The target is a DUF2846 domain-containing protein from Xanthomonadaceae.

Target sequence: MKRRILAAVLAASVFLSGCATYQAGSLSVSEQLKRFEPVPGKASIYVCRIPAVLVARGVKTVVYVDNEAIGTLRQNSFVHTVVEPGKHGVLLRHDGINAGAGGFMPFEVSAGEVRFFWVGVTGKGWGVLTVDNFDSEQEARECVLGAEYSVPGAAQ

Starting minibinder sequence: DDDDDDEDDIEKLREIARIIYASALELKELYKKTGLLVYRRAFKMAKKELKDVYEDVKSSAKENDDTDDLAELIESYLEDLDQ

In silico complex, binder last:
């Protein structure tokens, strides 16, 4: 009984927050993250939303790493997480709708690595999500530096 | 029903193509003005999106004047973007 009530309350909170709730992270944490310092013994993962195509400007994308939501992307935003060395995956989902094909990127990282991915929303098929590598670290850092840090939304 | 669905699909693709093209032009200009690589990345993605729409139109099982006109329009957009 109590577990079912607790689950129902959490589910209702998620629905009441509506589609993926965007929440900006603190500016001081954002500035620290934008130094791109390695985390000893771990890997630091950045996922950056590139500037939007007009049709996709308002689309929000929930980012998961290893089945844990790490934040919601909107126009000119990034999310960040720290993972253990080894094999992982980035999964994208539409706000309130499951992501279609192309929304998953498996990857492997070493201790001390800083890794970057970009996210885009294509107009084809309405909500095809793309996650991919940048061409260079310079390109990736530029995306993050020009973006707002996003954190997981408020409790549902 | 089928005719209405096809007409809606073609008009949606036309609108999507117009918006993507306008976005690609703006991103190209932003890259020219700023030199920022993030605008070039977004431009490349917008152009790829437009190519994908073009391929959808070209591979349509129902070829007609509307799909031919749309394919020509998108091809002209892509040629303009390649300048």
């Amino acid at each position: 009984m109590k577990r079912r009530i607790l689950a129902a309350v959490l589910a209702a909170s998620v629905f009441l927050s509506g589609c993926a709730t965007y929440q900006a992270g603190s500016l001081s944490v954002s500035e620290q993250l934008k130094r791109f310092e390695p985390v000893p013994g771990k890997a630091s993962i950045y996922v950056c939303r590139i500037p939007a195509v007009l049709v996709a400007r308002g689309v929000k994308t929930v980012v998961y790493v290893d089945n844990e939501a790490i934040g919601t992307l909107r126009q000119n935003s990034f999310v960040h997480t720290v993972v253990e060395p080894g094999k992982h995956g980035v999964l994208l989902r539409h706000d309130g709708i499951n992501a279609g094909a192309g929304g998953f990127m498996p990857f492997e990282v070493s201790a001390g690595e800083v890794r970057f991915f970009w996210v885009g929303v294509t107009g084809k098929g309405w909500g095809v999500l793309t996650v991919d590598n940048f061409d260079s670290e310079q390109e990736a850092r530029e995306c993050v530096l020009g973006a707002e840090y996003s954190v997981p939304g408020a409790a549902q | 029903d089928d005719d209405d669905d096809d007409e809606d699909d073609i008009e949606k693709l036309r609108e999507i193509a117009r918006i993507i093209y306008a976005s690609a032009l703006e991103l190209k200009e932003l890259y020219k003005k700023t030199g920022l690589l993030v605008y070039r990345r977004a431009f490349k993605m917008a152009k790829k999106e437009l190519k994908d729409v073009y391929e959808d139109v070209k591979s349509s099982a129902k070829e007609n004047d509307d799909t031919d006109d749309l394919a020509e329009l998108i091809e002209s957009y892509l040629e303009d973007l390649d300048q």

All structures and binding effects described here are model predictions, and experiments might show otherwise.

## Mutant 1

L36F alters a binder loop leucine that rests against target E142. If the binder takes on this swap, its engagement with the target is predicted to be severely impaired. No reliable bound structure emerges, perhaps because the loop cannot accommodate a rigid ring. The starting design remains the template.

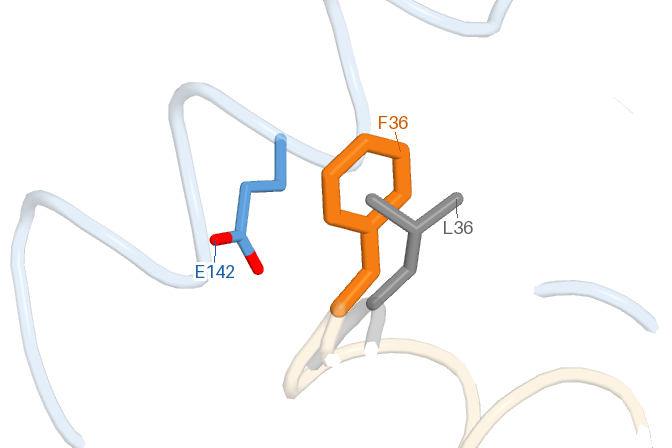
L36F near target E142, with the old side chain in gray, the new one in orange and target residues in blue. Each close-up shows one of several predicted models, with close polar atoms joined by dashes; the description keeps to bonds found in a majority of the models.

## Mutant 2

In I16E+E26T+R41L+A42L, binder R41 originally lies against target I50 and W118 and forms salt bridges with D135 and E139. Binder A42 meets target P51, E26 grazes target L54, and I16 has no steady partner. For this mutant, computed binding strength shrinks sharply. Its placement is uncertain; lost charge pairing and crowding at P51 are both plausible causes.

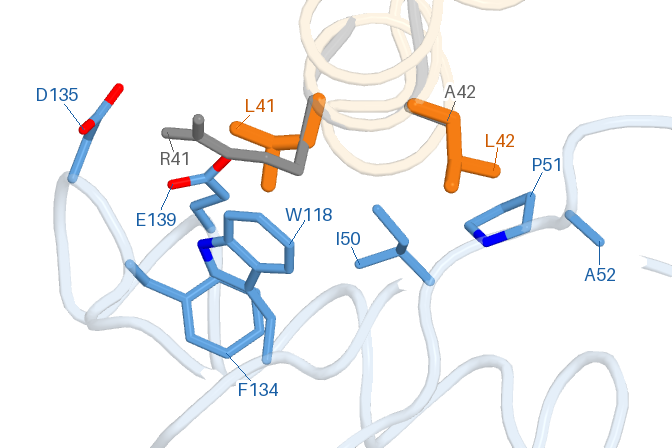
R41L and A42L overlaid on the template pose, near target I50, P51, W118, D135 and E139.

## Mutant 3

I16F+Y39L replaces an isoleucine without steady contacts and a tyrosine that leans on target P51. The pair is predicted to be neutral for binding, and the template stays. Binder F16 reaches target V55, while L39 only brushes P51 and binder K44 loses its salt bridge to target D135. The gains and losses may cancel.

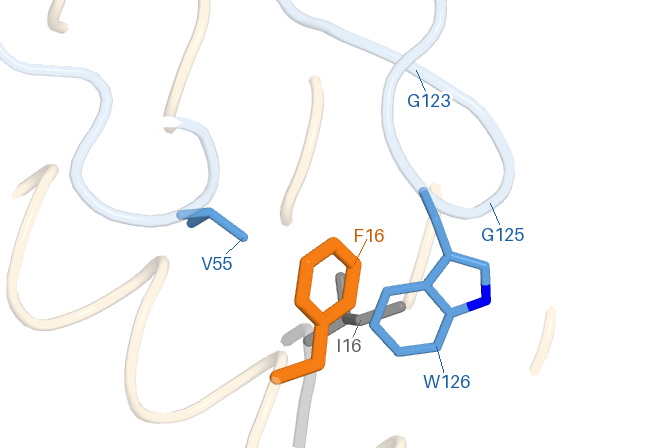
I16F near target V55, G123 and W126.

## Mutant 4

L27A+L36R+R41S+D52E changes the salt-bridging R41 and the leucine beside target E142, along with binder L27 and D52, which skim target P51 and K124, respectively. With these swaps, engagement is expected to be impaired. Binder S41 keeps only target I50, and new contacts elsewhere with target V53 and L54 apparently fail to compensate.

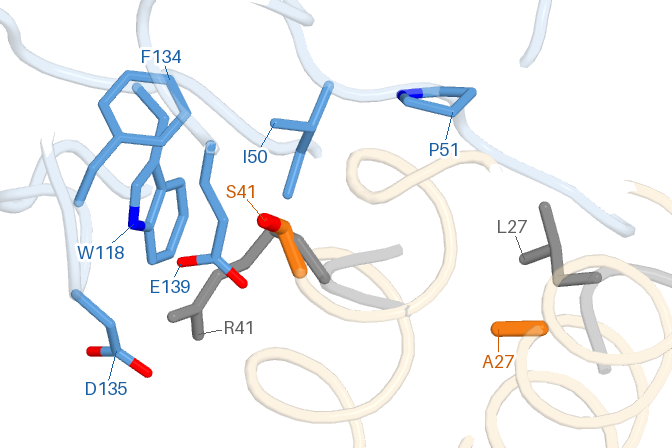
R41S and L27A with target I50, P51, W118, D135 and E139.

## Mutant 5

A46G+D56I affects helix 2, where A46 has no steady target contact and D56 forms a salt bridge with target K124. Modelled binding strength shrinks. Isoleucine cannot maintain that bridge, and glycine, which just reaches target V53, may loosen the helix.

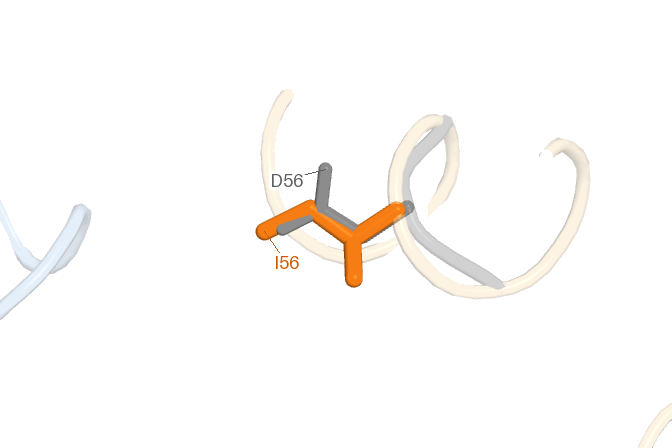
D56I with the old binder overlaid on the new pose and no target residue close enough to draw.

## Mutant 6

A42Y enlarges the helix 2 alanine that sits against target P51. This swap counts as a large predicted loss for binding. The mutant has no dependable pose, suggesting that the helix approaches the target too closely here to admit an aromatic ring.

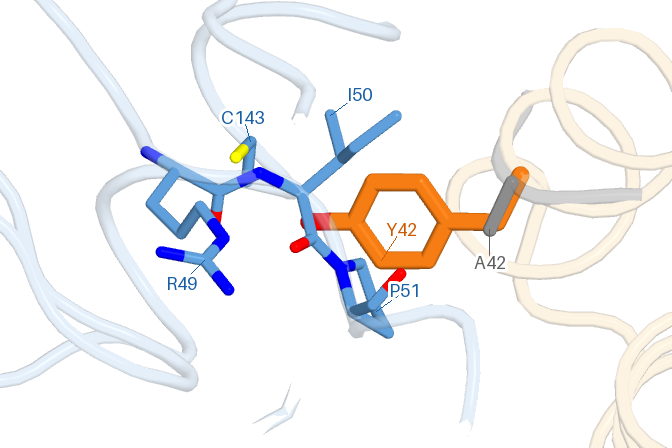
A42Y overlaid on the template pose, near target R49, I50, P51 and C143.

## Mutant 7

L37V+V38L+R41K+A42E remodels the start of helix 2. Binder L37 and V38 both make backbone hydrogen bonds to target E142, R41 pairs with target D135 and E139, and A42 meets target P51. If the binder takes on all four, predicted engagement is greatly impaired. No clear complex results. Keeping a positive charge at 41 does not rescue this combination, though no single swap can be blamed.

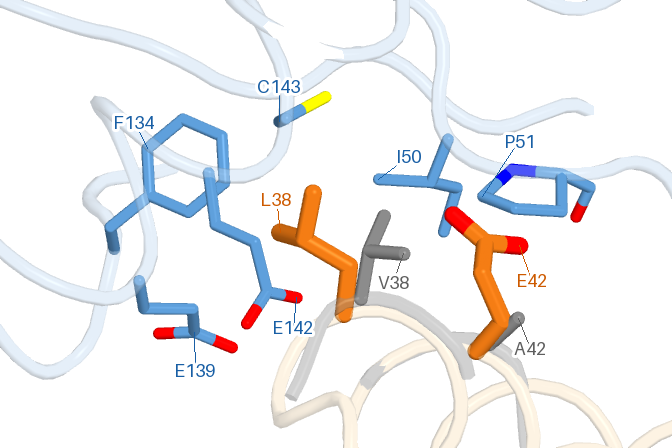
V38L and A42E overlaid on the template pose, near target P51, E139, E142 and C143.

## Mutant 8

I19D+R41Y replaces an isoleucine touching target L54 and the arginine spanning target I50, W118, D135 and E139. For this mutant, predicted binding weakens. The bound arrangement is unreliable, but aspartate plausibly suits a leucine neighbour poorly, and tyrosine cannot form the arginine's salt bridges.

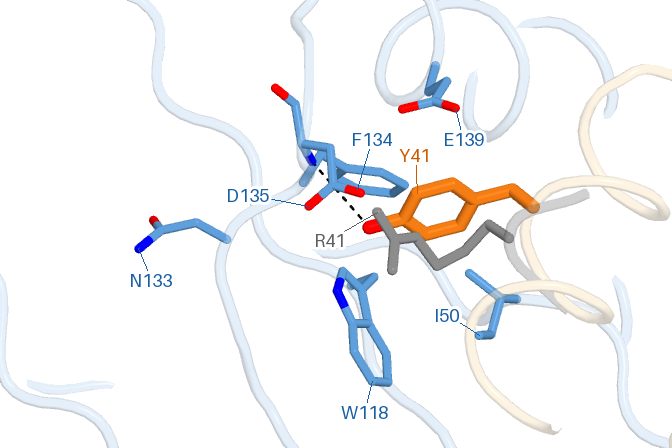
R41Y near target I50, W118, D135 and E139.

## Mutant 9

In S23T+E49N, the original serine lightly touches target V53 and L54, and the glutamate lies against target T122. The pair amounts to a predicted loss for binding. Binder T23 settles against target V53 and N49 retains T122. Elsewhere, binder K44 and M45 lose target D135 and G120, respectively, but other contacts form, leaving no clear explanation.

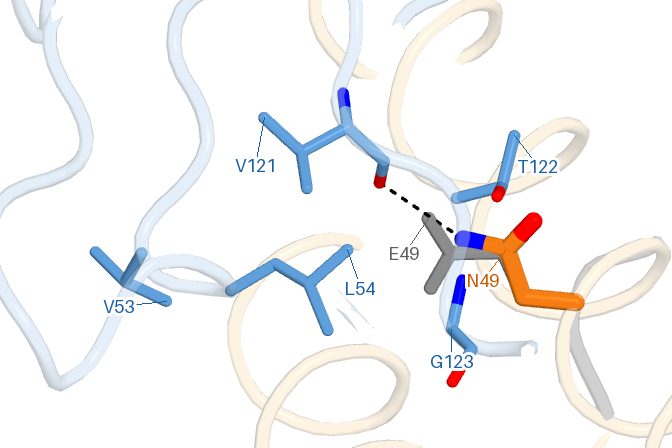
E49N near target V121, T122 and G123.

## Mutant 10

R41N changes only the arginine that covers target I50 and W118 and pairs with D135 and E139. With asparagine there, engagement is expected to be severely impaired. No convincing pose remains. This isolates the importance of R41, probably because it combines a long nonpolar stem with a positive tip.

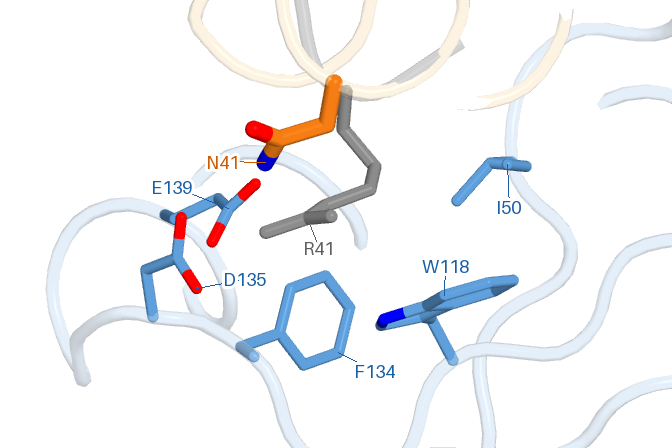
R41N overlaid on the template pose, near target I50, W118, D135 and E139.

## Mutant 11

L37I changes the branching of a side chain that contacts target Q138, E139 and E142. Computed binding strength declines. Isoleucine keeps the same partners and the backbone hydrogen bond to E142, so the contacts do not explain the result. Its lower preference for helices might contribute.

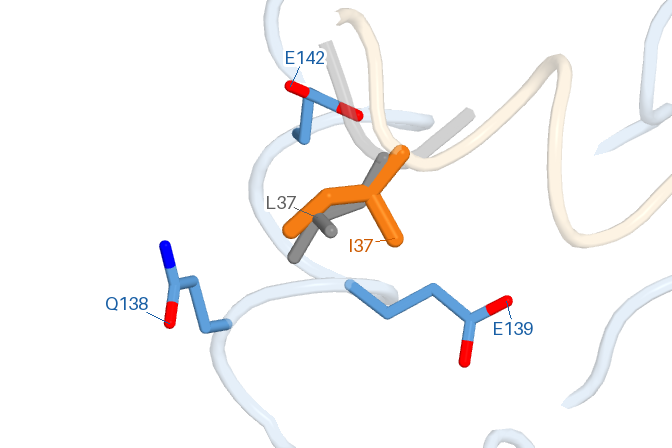
L37I beside target Q138, E139 and E142.

## Mutant 12

R41E+E49A reverses the charge facing target D135 and E139 and trims the glutamate beside target T122. The combination is a major predicted setback for binding. The binder cannot be placed reliably, consistent with repulsion between its E41 and the target's acidic patch, although E49A may contribute.

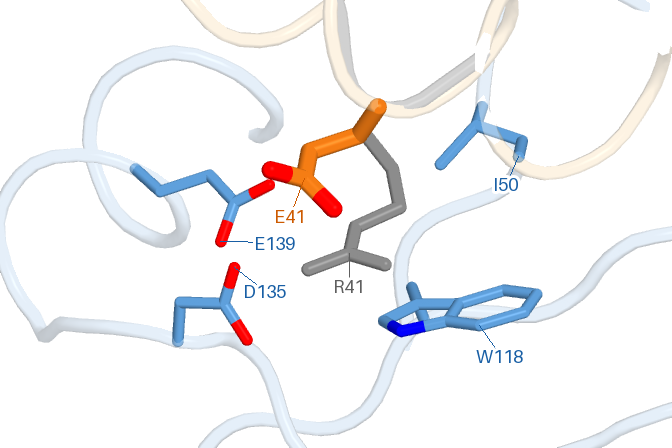
R41E overlaid on the template pose, near target I50, W118, D135 and E139.

## Mutant 13

In E29N+V38I, binder E29 has no steady target contact, whereas V38 touches target P51 and C143 and makes a backbone hydrogen bond to E142. If the binder takes on both, engagement is predicted to be enhanced. I38 retains these interactions, N29 still has no steady partner, and binder V53 gains contact with target K124. The larger isoleucine may fill its site better, though neither swap is tested alone. This mutant becomes the template.

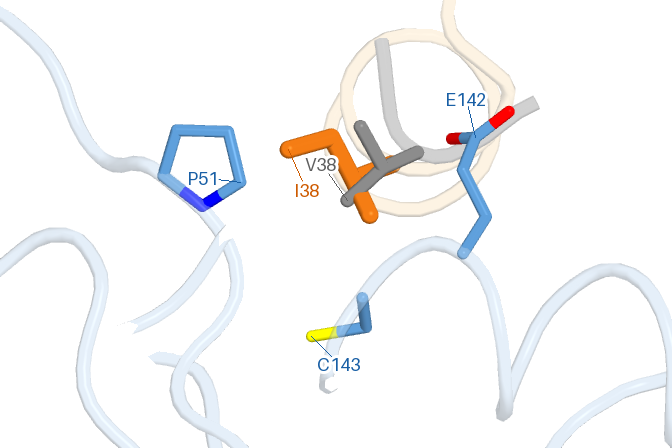
V38I near target P51, E142 and C143.

## Mutant 14

I16V+S23D+L36S+E49D spans both helices and their connecting loop. In the template, I16 touches target K124, S23 grazes target V53 and L54, L36 meets target E142, and E49 meets target T122. For this mutant, predicted binding strength grows, and all four swaps are carried forward.

Binder D23 hydrogen-bonds to the backbone of target V53 and L54, and D49 does likewise at target G123 and K124. Binder S36 hydrogen-bonds to target E142, while I38 loses its backbone bond there, and V16 contacts target W126. Short polar side chains seem well matched to the target's loop backbone, but their individual contributions are unresolved.

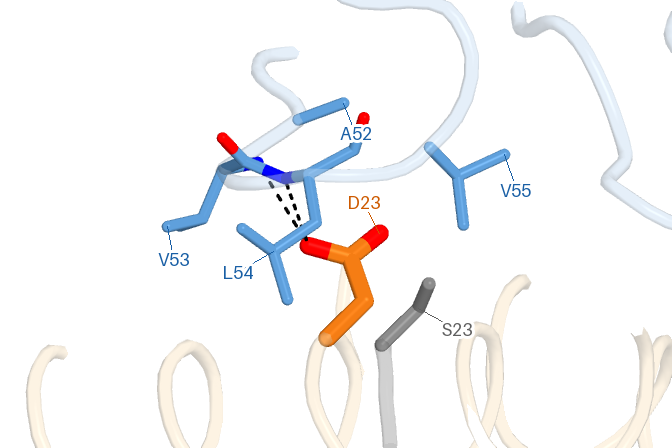
S23D beside target A52, V53, L54 and V55.

## Mutant 15

M45F replaces a methionine that now rests on target I50, W118 and G120. The swap is a predicted gain for binding and enters the template. F45 keeps those partners and extends to target V121, T122 and T130, while binder I19 gains contact with target L54. A broad, rigid ring probably covers this surface, formed mostly by strands, better than a flexible chain.

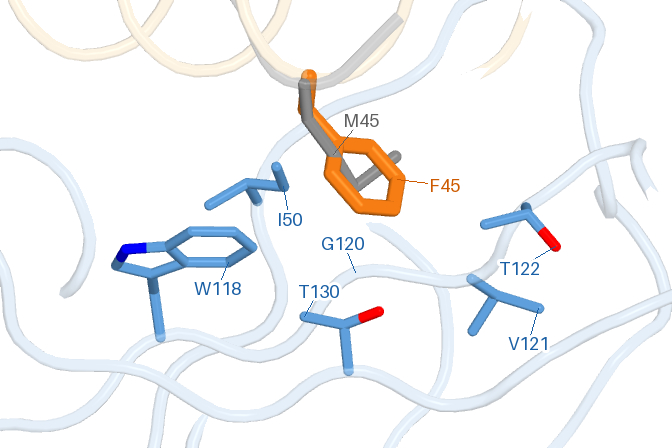
M45F with target I50, W118, G120, V121, T122 and T130.

## Mutant 16

D23R+R41I+A42I+V53Y replaces the aspartate bonded to the target backbone, the salt-bridging arginine, the alanine at target P51, and binder V53, which touches target K124. With these swaps, modelled engagement is greatly impaired. No trustworthy pose is found. Losing R41 could suffice, as R41N suggests, and the hydrogen bonds of D23 are probably forfeited too.

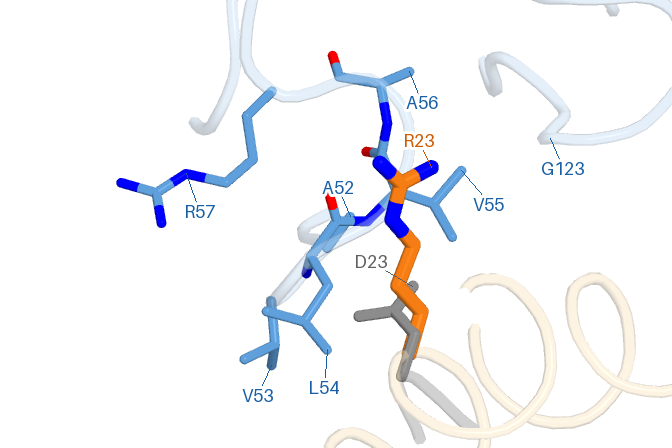
D23R overlaid on the template pose, near target V53, L54 and V55.

## Mutant 17

In E26F+S36N+L37R+F45R, binder E26 originally touches target V53, S36 and L37 hydrogen-bond to target E142, and F45 covers the patch around target W118. Predicted binding strength falls steeply. The complex is poorly defined; placing a charge on the largely nonpolar patch is one likely cost.

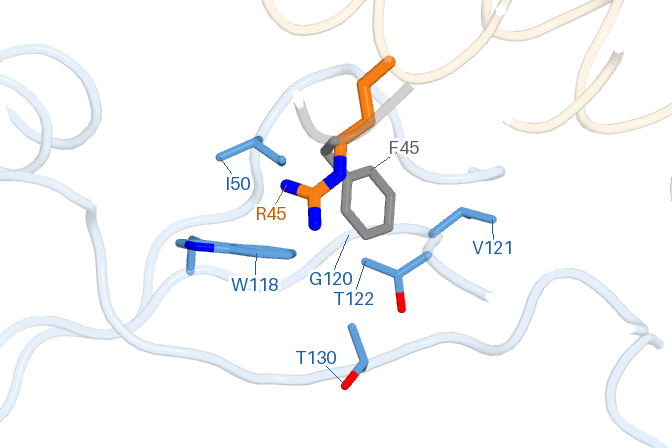
F45R near target I50, W118, G120 and V121.

## Mutant 18

D3E lengthens an acidic residue near the binder's N terminus that has no steady target contact. The swap is predicted to be neutral for binding and is not retained. E3 also lacks a partner, and a lost contact between binder I20 and target V55 appears to matter little.

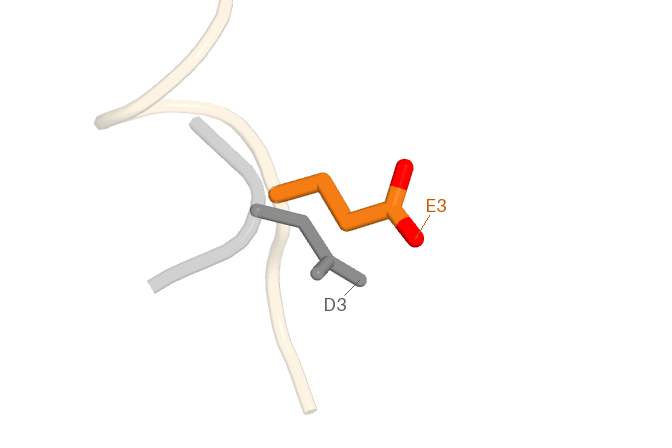
D3E, with no target residue close enough to draw.

## Final design

The best design is mutant 15, which carries I16V+S23D+E29N+L36S+V38I+M45F+E49D. It has a confidently modelled interface and is predicted to bind far better than the starting design.

Final sequence: DDDDDDEDDIEKLREVARIIYADALELKNLYKKTGSLIYRRAFKFAKKDLKDVYEDVKSSAKENDDTDDLAELIESYLEDLDQ

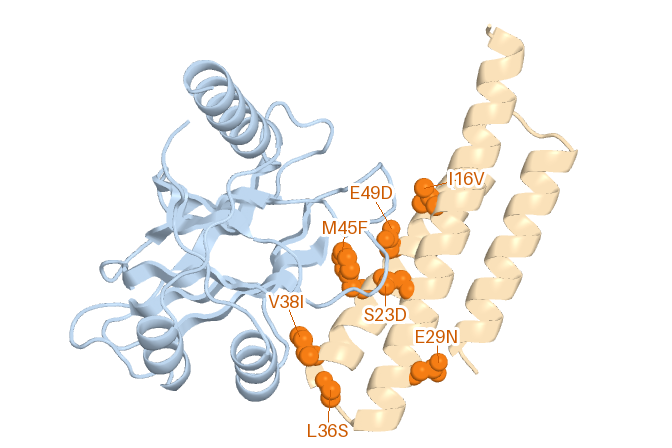
The final complex, with the target in pale blue, the binder in pale orange and side chains that differ from the start as orange spheres.

The predictions favor a binder anchored by arginine at 41, which lies across target I50 and W118 and pairs with D135 and E139, and by phenylalanine at 45 on the adjoining strand surface. Single swaps also support a small alanine at 42 against target P51, and leucine over isoleucine at 37.

Combined swaps favor aspartates at 23 and 49 to hydrogen-bond with the target's loop backbone, serine at 36 beside target E142, and isoleucine at 38 against target P51 and C143. The best model also keeps nonpolar residues at 16, 19 and 20 along the target loops, and an acid at 56 facing target K124.

The clearest things to avoid are replacing R41 and adding aromatic bulk at 36 or 42. Charge at 19 or 45 also appears unfavorable, although that evidence comes only from mutants with several swaps.